# Antibody substitutions against Csm2

The target is the CRISPR system Cms protein Csm2 from Staphylococcaceae.

Target sequence: MILAKTKSGKTIDLTFAHEIVKNNVKNVKDRRGREKQVLFNGLTTSKLRNLMEQVNRLYTIAFNSNEDQLNEEFIDELEYLKIKFYYEAGREKSVDEFLKKTLMFPIIDRVIQKESKKFFLDYCKYFEALVAYAKYYQKED

Starting antibody Fv, with heavy (H:) and light (L:) chains each numbered sequentially: VH: QITLKESGPTLVKPTQTLTLTCTFSGFSLTTRGMQVSWIRQPPGKALEWLASIRSSDRKAYNPSLKSRLTVTKDTSKNQVVLTMTNMDPVDTATYYCARIYRGLIGYWGQGTLVTVSS VL: DIQMTQSPSSLSTSVGDRVTITCRASQDILESVAWYQQKPGKAPKLLIYDADKLQSGVASRFSGSGSGTDFTFTISSLQPEDVATYFCQQRINFRLTFGQGTKLEIK

A model of the two together, with the target as the first chain:
């Protein structure tokens, strides 16, 4: 799975998903003064799952399609997904930072431009990897 | 062979409405993902995208000009029509139509120079 | 909106020289850039797409590189027929924006 390349020429793949999450962990103190790890200046697992849930609905539609090219109705849903992501980013700075650093918007734009089921499913795998690594590095329930 | 050709007036007075027709052959605007775009170039200046229309009839407009632009298609005649209202001398430019497939502008018309003056 | 800033605005060099033109996007566009050649009185011709992919029928002396925000277009050995204006263009979305162009001349 290769979505695109970064500024430095690095491949955006599942390894990149690990690196971007790992590089955005920092220590903060809890209410008892003990250190804990937070991601993207306060991104919670709950916020992240909310974003993923919005993607999962579209995943099911695309996965069950028999066509390699996304239809216009599905492209409209992807444009609306972008609007939902902008809304969440405007409400929460940690969501804005996550979406920007993971290149979420240019990747969705590329999927829309290519109209490719494969690229969309690969994007879903990338997002799932981000969620999995975020859960791993937070270590707190 | 894939060709596109722009037609319409070459001289327009300020405030008038410009109507340009793109007639194309060698492809159909019924093919999914196919789109035709209008792009202009003032003399000696950069290219400026104006509008696009897709096989689905979905349209997109340059936000700075969208109140003045309308794009329509007639797929049975292989034509796309651009209408631009309230022309001004600064709109003097060569107007191109181009075929875009999956974001690539691989085929351009020869262009038509539209001069806006009294 | 995504602005494409191209440099230099003009370039004068000799046949056989290596030519380099750069383009910077105002935000990350991955590799979604195209390069066009335009000769006077003619429509643009696509040379490079997706930053480094050569369009069919285009001479191998033309190449491109970059990803993210910084992109480079290169002519490895300038030929007389390469006198033209060259444009970059972002294609990450449906709202196409172009660089202002680089006019290439021979000394």
């Amino acid at each position: 799975m290769i979505l695109a390349k970064t500024k430095s020429g690095k491949t955006i793949d599942l390894t990149f998903a690990h690196e971007i999450v790992k590089n955005n962990v920092k220590n903060v103190k809890d209410r008892r003064g003990r250190e804990k790890q937070v991601l993207f200046n306060g991104l919670t697992t709950s916020k992240l799952r909310n974003l993923m849930e919005q993607v999962n609905r579209l995943y099911t539609i695309a996965f069950n399609s028999n066509e390699d090219q996304l239809n216009e109705e599905f492209i409209d849903e992807l444009e609306y997904l972008k609007i939902k992501f902008y809304y969440e980013a405007g409400r929460e700075k940690s969501v804005d930072e996550f979406l920007k650093k993971t290149l979420m918007f240019p990747i969705i734009d590329r999927v829309i431009q290519k109209e490719s089921k494969k690229f969309f499913l690969d994007y879903c795998k990338y997002f799932e990897a981000l969620v999995a690594y975020a859960k791993y590095y937070q270590k707190e329930d | 062979q894939i060709t596109l050709k722009e037609s319409g007036p070459t001289l327009v007075k300020p405030t008038q409405t410009l109507t340009l027709t793109c007639t194309f052959s060698g492809f159909s605007l019924t093919t999914r993902g196919m789109q035709v775009s209008w792009i202009r170039q003032p003399p000696g200046k950069a290219l400026e995208w104006l509008a696009s229309i897709r096989s689905s009839d979905r349209k997109a407009y340059n936000p700075s000009l969208k109140s003045r632009l309308t794009v329509t298609k007639d797929t049975s005649k292989n034509q796309v029509v651009l209408t631009m209202t309230n022309m001004d001398p600064v709109d003097t430019a060569t107007y191109y139509c181009a075929r875009i497939y999956r974001g690539l502008i691989g085929y351009w018309g020869q262009g038509t120079l539209v001069t806006v003056s009294s | 909106d995504i602005q494409m800033t191209q440099s230099p605005s003009s370039l004068s060099t000799s046949v056989g020289d290596r030519v380099t033109i750069t383009c910077r996007a105002s935000q990350d566009i991955l590799e979604s850039v195209a390069w066009y050649q335009q000769k006077p009185g003619k429509a643009p011709k696509l040379l490079i797409y997706d930053a480094d992919k050569l369009q069919s029928g285009v001479a191998s002396r033309f190449s491109g590189s970059g990803s993210g925000t910084d992109f480079t277009f290169t002519i490895s050995s300038l030929q007389p027929e390469d006198v033209a204006t060259y444009f970059c263009q972002q294609r990450i979305n449906f709202r196409l924006t172009f660089g202002q162009g680089t006019k290439l001349e021979i000394k």

All structures and binding changes here are computed predictions, not laboratory measurements.

## H:R32L/L:I92W

H:Arg32 forms a salt bridge with target Glu67 and hydrogen bonds with Gln69, while L:Ile92 rests against target Pro106, Asp109 and Arg110. With leucine and tryptophan in their places, how does affinity compare with the start?

Prediction: It falls far short. The antibody cannot be placed reliably on Csm2. Leucine cannot make arginine's polar contacts and tryptophan may be too bulky, so either could be responsible. The start remains the working design.

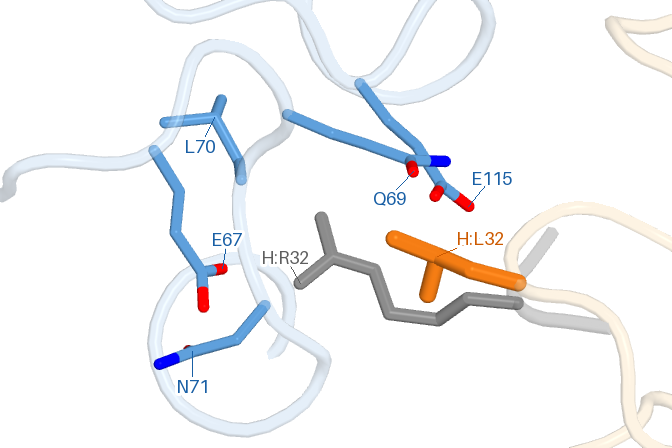
H:R32L overlaid on the earlier pose near target Glu67 and Gln69, with the old side chain gray, the new one orange and target residues blue. Only one of the repeated predictions is pictured each time, with dashes for its possible hydrogen bonds; only those that persist from model to model count as bonds in the text.

## H:G103L/L:E31R

H:Gly103 in CDR-H3 grazes target Gln113, and L:Glu31 in CDR-L1 pairs with target Arg110. Does this variant bind better or worse than the working design?

Prediction: Much worse; modelled binding drops, and no dependable pose emerges. The charge reversal probably turns attraction to Arg110 into repulsion, though the added leucine could also crowd the interface.

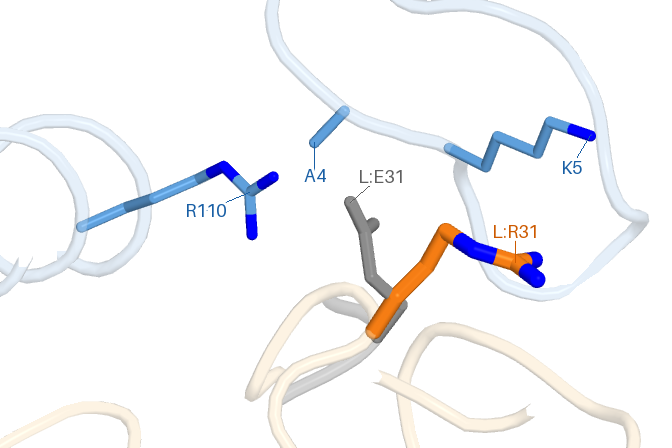
L:E31R overlaid on the earlier pose beside target Ala4, Lys5 and Arg110.

## H:R32D/H:R102E

Two arginines become acidic: H:Arg32, the CDR-H1 partner of target Glu67, and H:Arg102 in CDR-H3, which brushes target Gln69, Gln113 and Lys114. Does the antibody bind more or less avidly?

Prediction: Far less avidly, it seems. The new contacts are uncertain, but negative charges plausibly suit this patch poorly, since it already holds target Glu67 and Glu115.

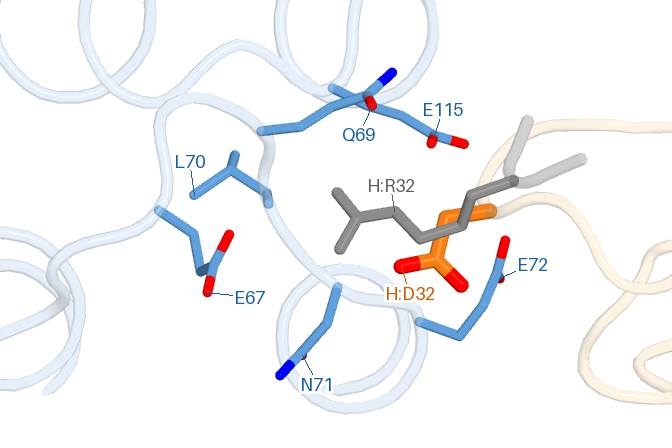
H:R32D with target Glu67, Gln69, Glu72 and Glu115.

## L:E31R/L:I92L

This variant reverses the charge facing target Arg110 and changes the branching of L:Ile92, the CDR-L3 residue lying against target Pro106, Asp109 and Arg110. Does Csm2 get a stronger partner?

Prediction: No, a much weaker one is expected, with no settled binding geometry. Both variants containing L:E31R fare badly, which fits charge repulsion, although neither tests that substitution alone.

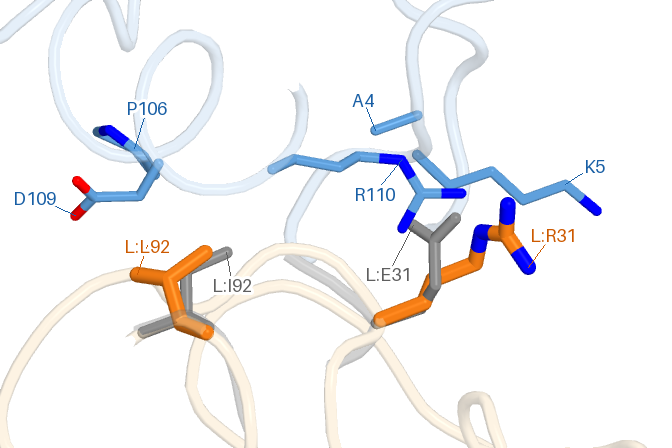
L:E31R/L:I92L overlaid on the earlier pose near target Lys5, Pro106 and Arg110.

## L:R91Y/L:N93Y

In CDR-L3, L:Arg91 and L:Asn93 both hydrogen-bond through their backbones to target Gln113, and the arginine sits close to target Lys114. Would ordering the double tyrosine variant give a better binder?

Prediction: Yes, a better binder is expected. L:Tyr91 keeps its backbone bond, while L:Tyr93 trades its bond for contact with target Asp109, and L:Phe94 loses contact with Gln113. Removing a positive charge beside Lys114 is a plausible source of the gain. Both substitutions enter the working design.

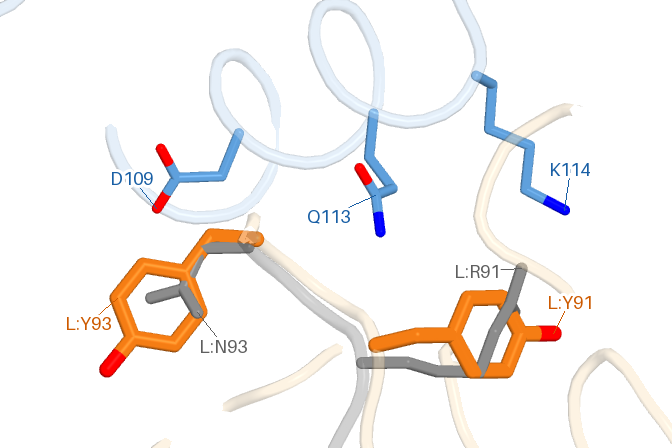
L:R91Y/L:N93Y with target Asp109, Gln113 and Lys114.

## L:I92Q

L:Ile92 now leans on target Pro106 and Arg110. Is binding diminished with glutamine there?

Prediction: Yes, computed binding is greatly diminished, and the pose becomes unreliable. A longer, flexible amide probably fits against the proline ring less well than a compact, branched side chain.

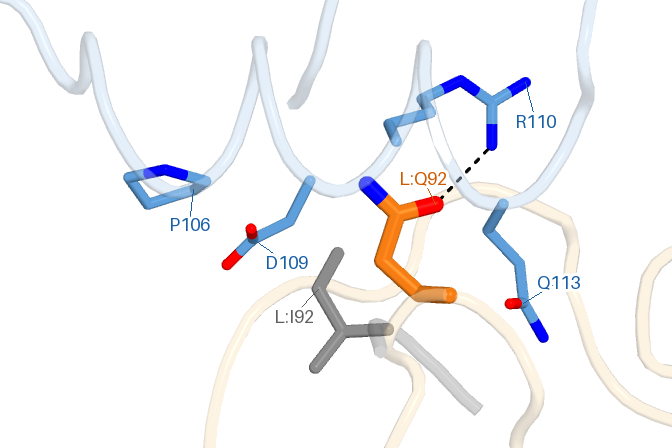
L:I92Q among target Pro106, Asp109, Arg110 and Gln113.

## L:D28I

L:Asp28 in CDR-L1 lies against target Leu103. How does an isoleucine variant compare with the working design in affinity?

Prediction: It falls far short, leaving no trustworthy pose. A hydrophobic partner for leucine looks reasonable, so the contact does not explain this result. Aspartate may support the loop's shape or complement nearby target Lys7.

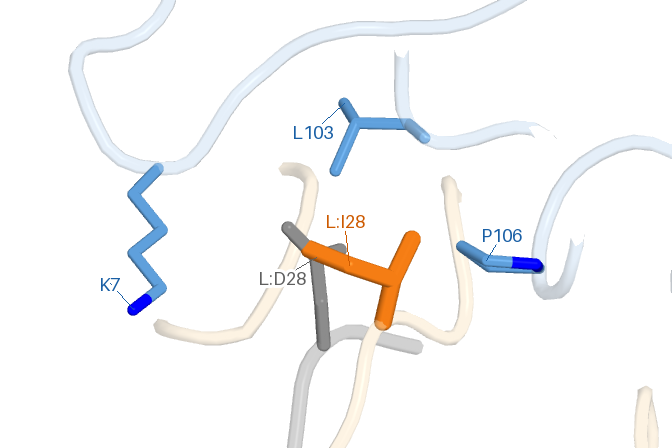
L:D28I overlaid on the earlier pose near target Lys7, Leu103 and Pro106.

## H:G33R

H:Gly33 in CDR-H1 only skims target Gln69 and Glu115. Does a variant with arginine here bind better or worse?

Prediction: Worse; modelled binding drops. H:Arg33 lies against Gln69 and hydrogen-bonds to it, so the new contacts do not account for the loss. Replacing glycine may cost the loop more than they repay.

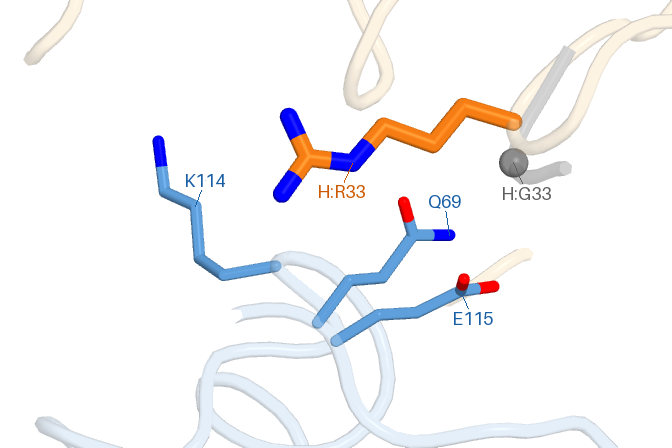
H:G33R with target Gln69, Lys114 and Glu115.

## H:G33I/L:I92V

The same glycine becomes isoleucine, while L:Ile92, against target Pro106 and Arg110, shrinks to valine. Does the antibody bind more or less avidly?

Prediction: Much less avidly, it appears, and its placement is uncertain. A branched residue may strain the heavy-chain loop, or valine may weaken light-chain packing; the effects cannot be separated.

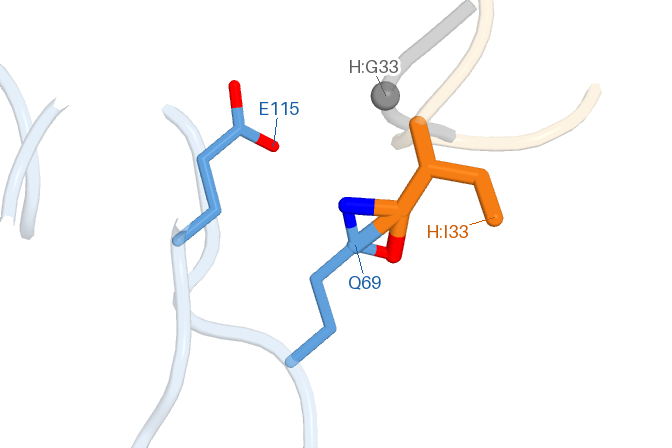
H:G33I beside target Gln69 and Glu115.

## H:A60I/L:I92T

H:Ala60 in CDR-H2 has no consistent target contact, whereas L:Ile92 meets target Pro106 and Arg110. Do isoleucine and threonine, respectively, give Csm2 a stronger partner?

Prediction: Yes, a stronger partner is expected. H:Ile60 likewise makes no lasting contact, and L:Thr92 retains only Pro106. Elsewhere, H:Arg102 gains contact with target Glu115, and L:Tyr93 with Pro106. Threonine's small, branched, polar side chain may suit a proline with charged neighbors, but an indirect effect of H:Ile60 is also possible. Both substitutions carry forward.

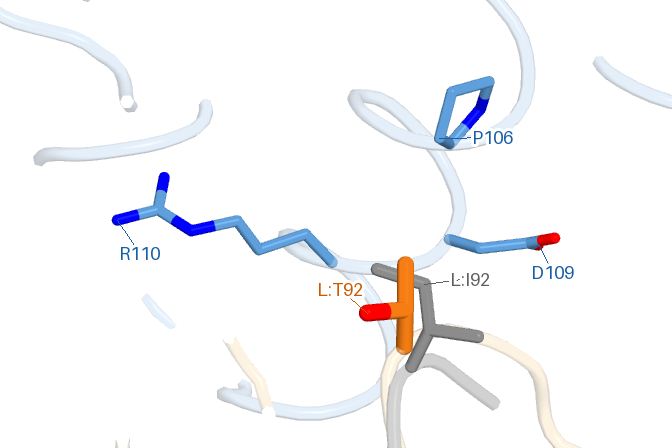
L:I92T with target Pro106, Asp109 and Arg110.

## H:G33S/H:S56R

H:Gly33 lightly contacts target Gln69, Glu72 and Glu115, and H:Ser56 in CDR-H2 sits against Glu72. Would ordering this variant give a better binder than the working design?

Prediction: No, a worse binder is expected. H:Ser33 hydrogen-bonds to Gln69 and Glu115, and H:Arg56 keeps the Glu72 contact while adding a salt bridge to target Asp76. However, the pose shifts. Among other changes, H:Arg32 gains a bond to target Leu70 but loses its backbone bond to Gln69 and its contact with Asn71. The rearrangement may outweigh the additions.

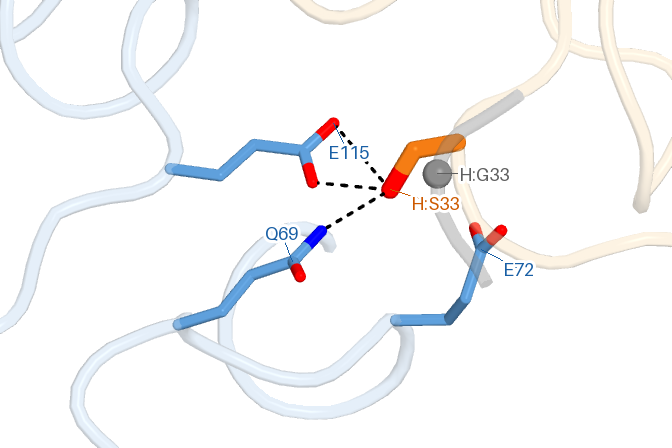
H:G33S with target Gln69, Glu72 and Glu115.

## H:S56R

Here only H:Ser56, against target Glu72, changes to arginine. Is binding diminished?

Prediction: Yes, computed binding is sharply diminished, and no convincing pose remains. Despite the acidic surface, another arginine between H:Arg54 and H:Arg58 may bring crowding or repulsion. The serine at H:33 may have softened that penalty in the previous variant.

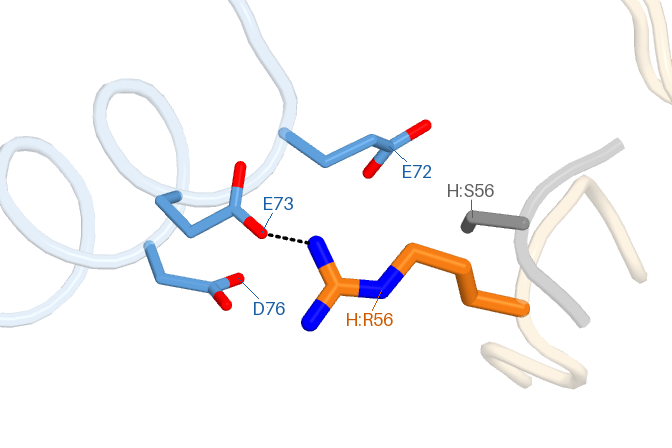
H:S56R near target Glu72, Glu73 and Asp76.

## L:L30I/L:Y91K

L:Leu30 in CDR-L1 nestles among target Ala4, Pro106, Ile107 and Arg110, while the L:Tyr91 backbone bonds to target Gln113. How does affinity compare with isoleucine and lysine in their places?

Prediction: It falls far below the working design, with the contacts unresolved. Lysine restores a positive charge near target Lys114, and isoleucine's branching may fit leucine's niche poorly. Either could explain the loss.

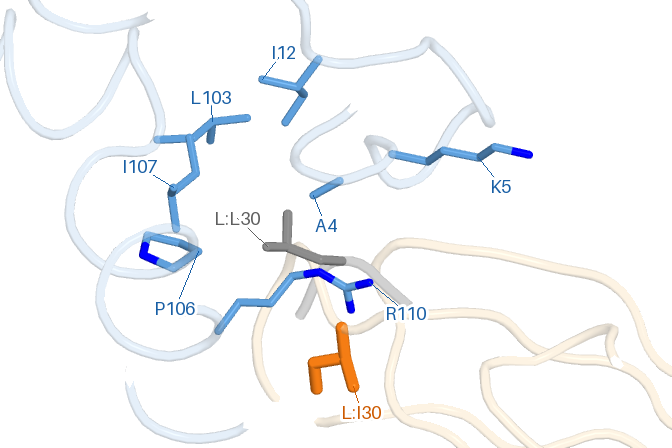
L:L30I among target Ala4, Pro106, Ile107 and Arg110.

## L:S32E/L:T92K

L:Ser32 in CDR-L1 just reaches target Arg110 and Lys114, and L:Thr92 rests on target Pro106. Does a variant with glutamate and lysine there bind better or worse?

Prediction: Much worse; modelled binding drops and the pose is in doubt. Glutamate looks complementary to this basic patch but may lack room, while lysine puts a long, positive side chain near Arg110.

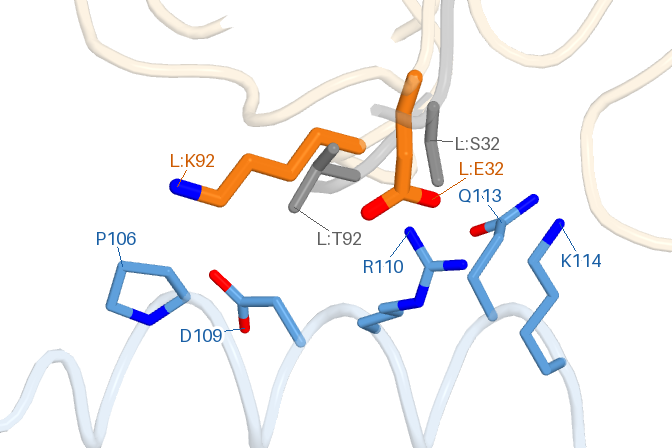
L:S32E/L:T92K with target Pro106, Asp109, Arg110 and Lys114.

## L:Y93N

L:Tyr93 lies against target Pro106 and Asp109. After restoring the starting asparagine, does the antibody bind more or less avidly?

Prediction: More avidly, it seems. L:Asn93 merely grazes target Gln113, but L:Glu31 gains contacts with target Ala4 and Lys5, and framework L:Ser67 bonds to the Lys5 backbone. Meanwhile, L:Asp28 leaves target Leu103, L:Tyr91 loses its Gln113 bond, and L:Glu31 loses packing against target Arg110 but keeps the salt bridge. The smaller residue may let the light chain settle more favorably. This substitution is kept.

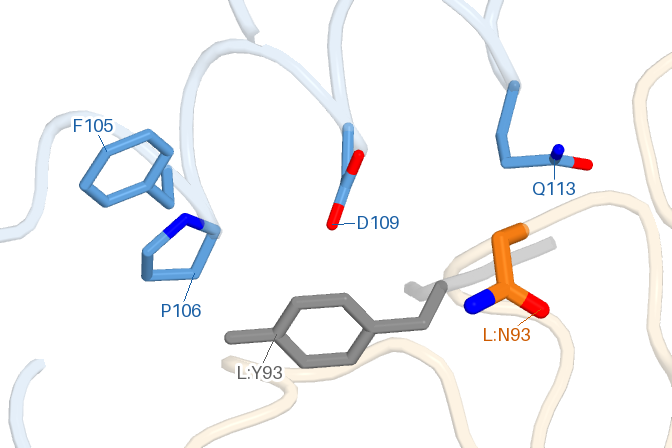
L:Y93N with target Phe105, Pro106, Asp109 and Gln113.

## H:A60I/L:R91Y/L:I92T

The best design overall carries these three substitutions and is predicted to bind far better than the start, with a confidently modelled interface.

Final sequence: VH: QITLKESGPTLVKPTQTLTLTCTFSGFSLTTRGMQVSWIRQPPGKALEWLASIRSSDRKIYNPSLKSRLTVTKDTSKNQVVLTMTNMDPVDTATYYCARIYRGLIGYWGQGTLVTVSS VL: DIQMTQSPSSLSTSVGDRVTITCRASQDILESVAWYQQKPGKAPKLLIYDADKLQSGVASRFSGSGSGTDFTFTISSLQPEDVATYFCQQYTNFRLTFGQGTKLEIK

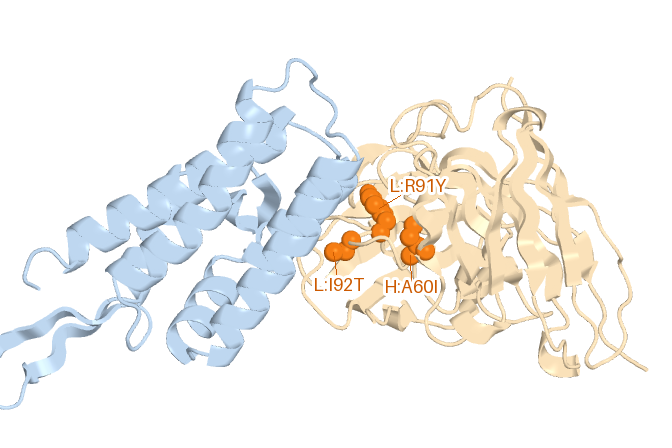
The final complex, with Csm2 pale blue, the antibody pale orange and the H:A60I/L:R91Y/L:I92T side chains as orange spheres.

## What Csm2 wants from a binder

On the heavy chain, the predictions favor well-placed arginines facing the target's acidic residues: H:Arg32 at Glu67, H:Arg54 at Glu72 and Glu115, H:Arg58 at Glu72, Asp76 and Glu79, and H:Arg102 against Gln69 and Glu115. They also favor keeping H:Gly33 and H:Ser56 small; extra arginines there lower predicted binding.

On the light chain, they favor acids facing the target's basic residues, with L:Glu31 at Arg110 and L:Asp50 at Lys114. Hydrophobic packing comes from L:Leu30 against target Ala4, Pro106 and Ile107, and L:Phe94 against target Ile75 and Ile112. Framework L:Ser67 and L:Thr69 reach target Lys5 and Lys7.

In CDR-L3, the favored combination is uncharged L:Tyr91, compact L:Thr92 (introduced together with H:Ile60) and L:Asn93. The predictions argue against glutamine at L:92 and isoleucine at L:28 and, less directly because those substitutions come in pairs, against positive charge at L:31, L:91 or L:92.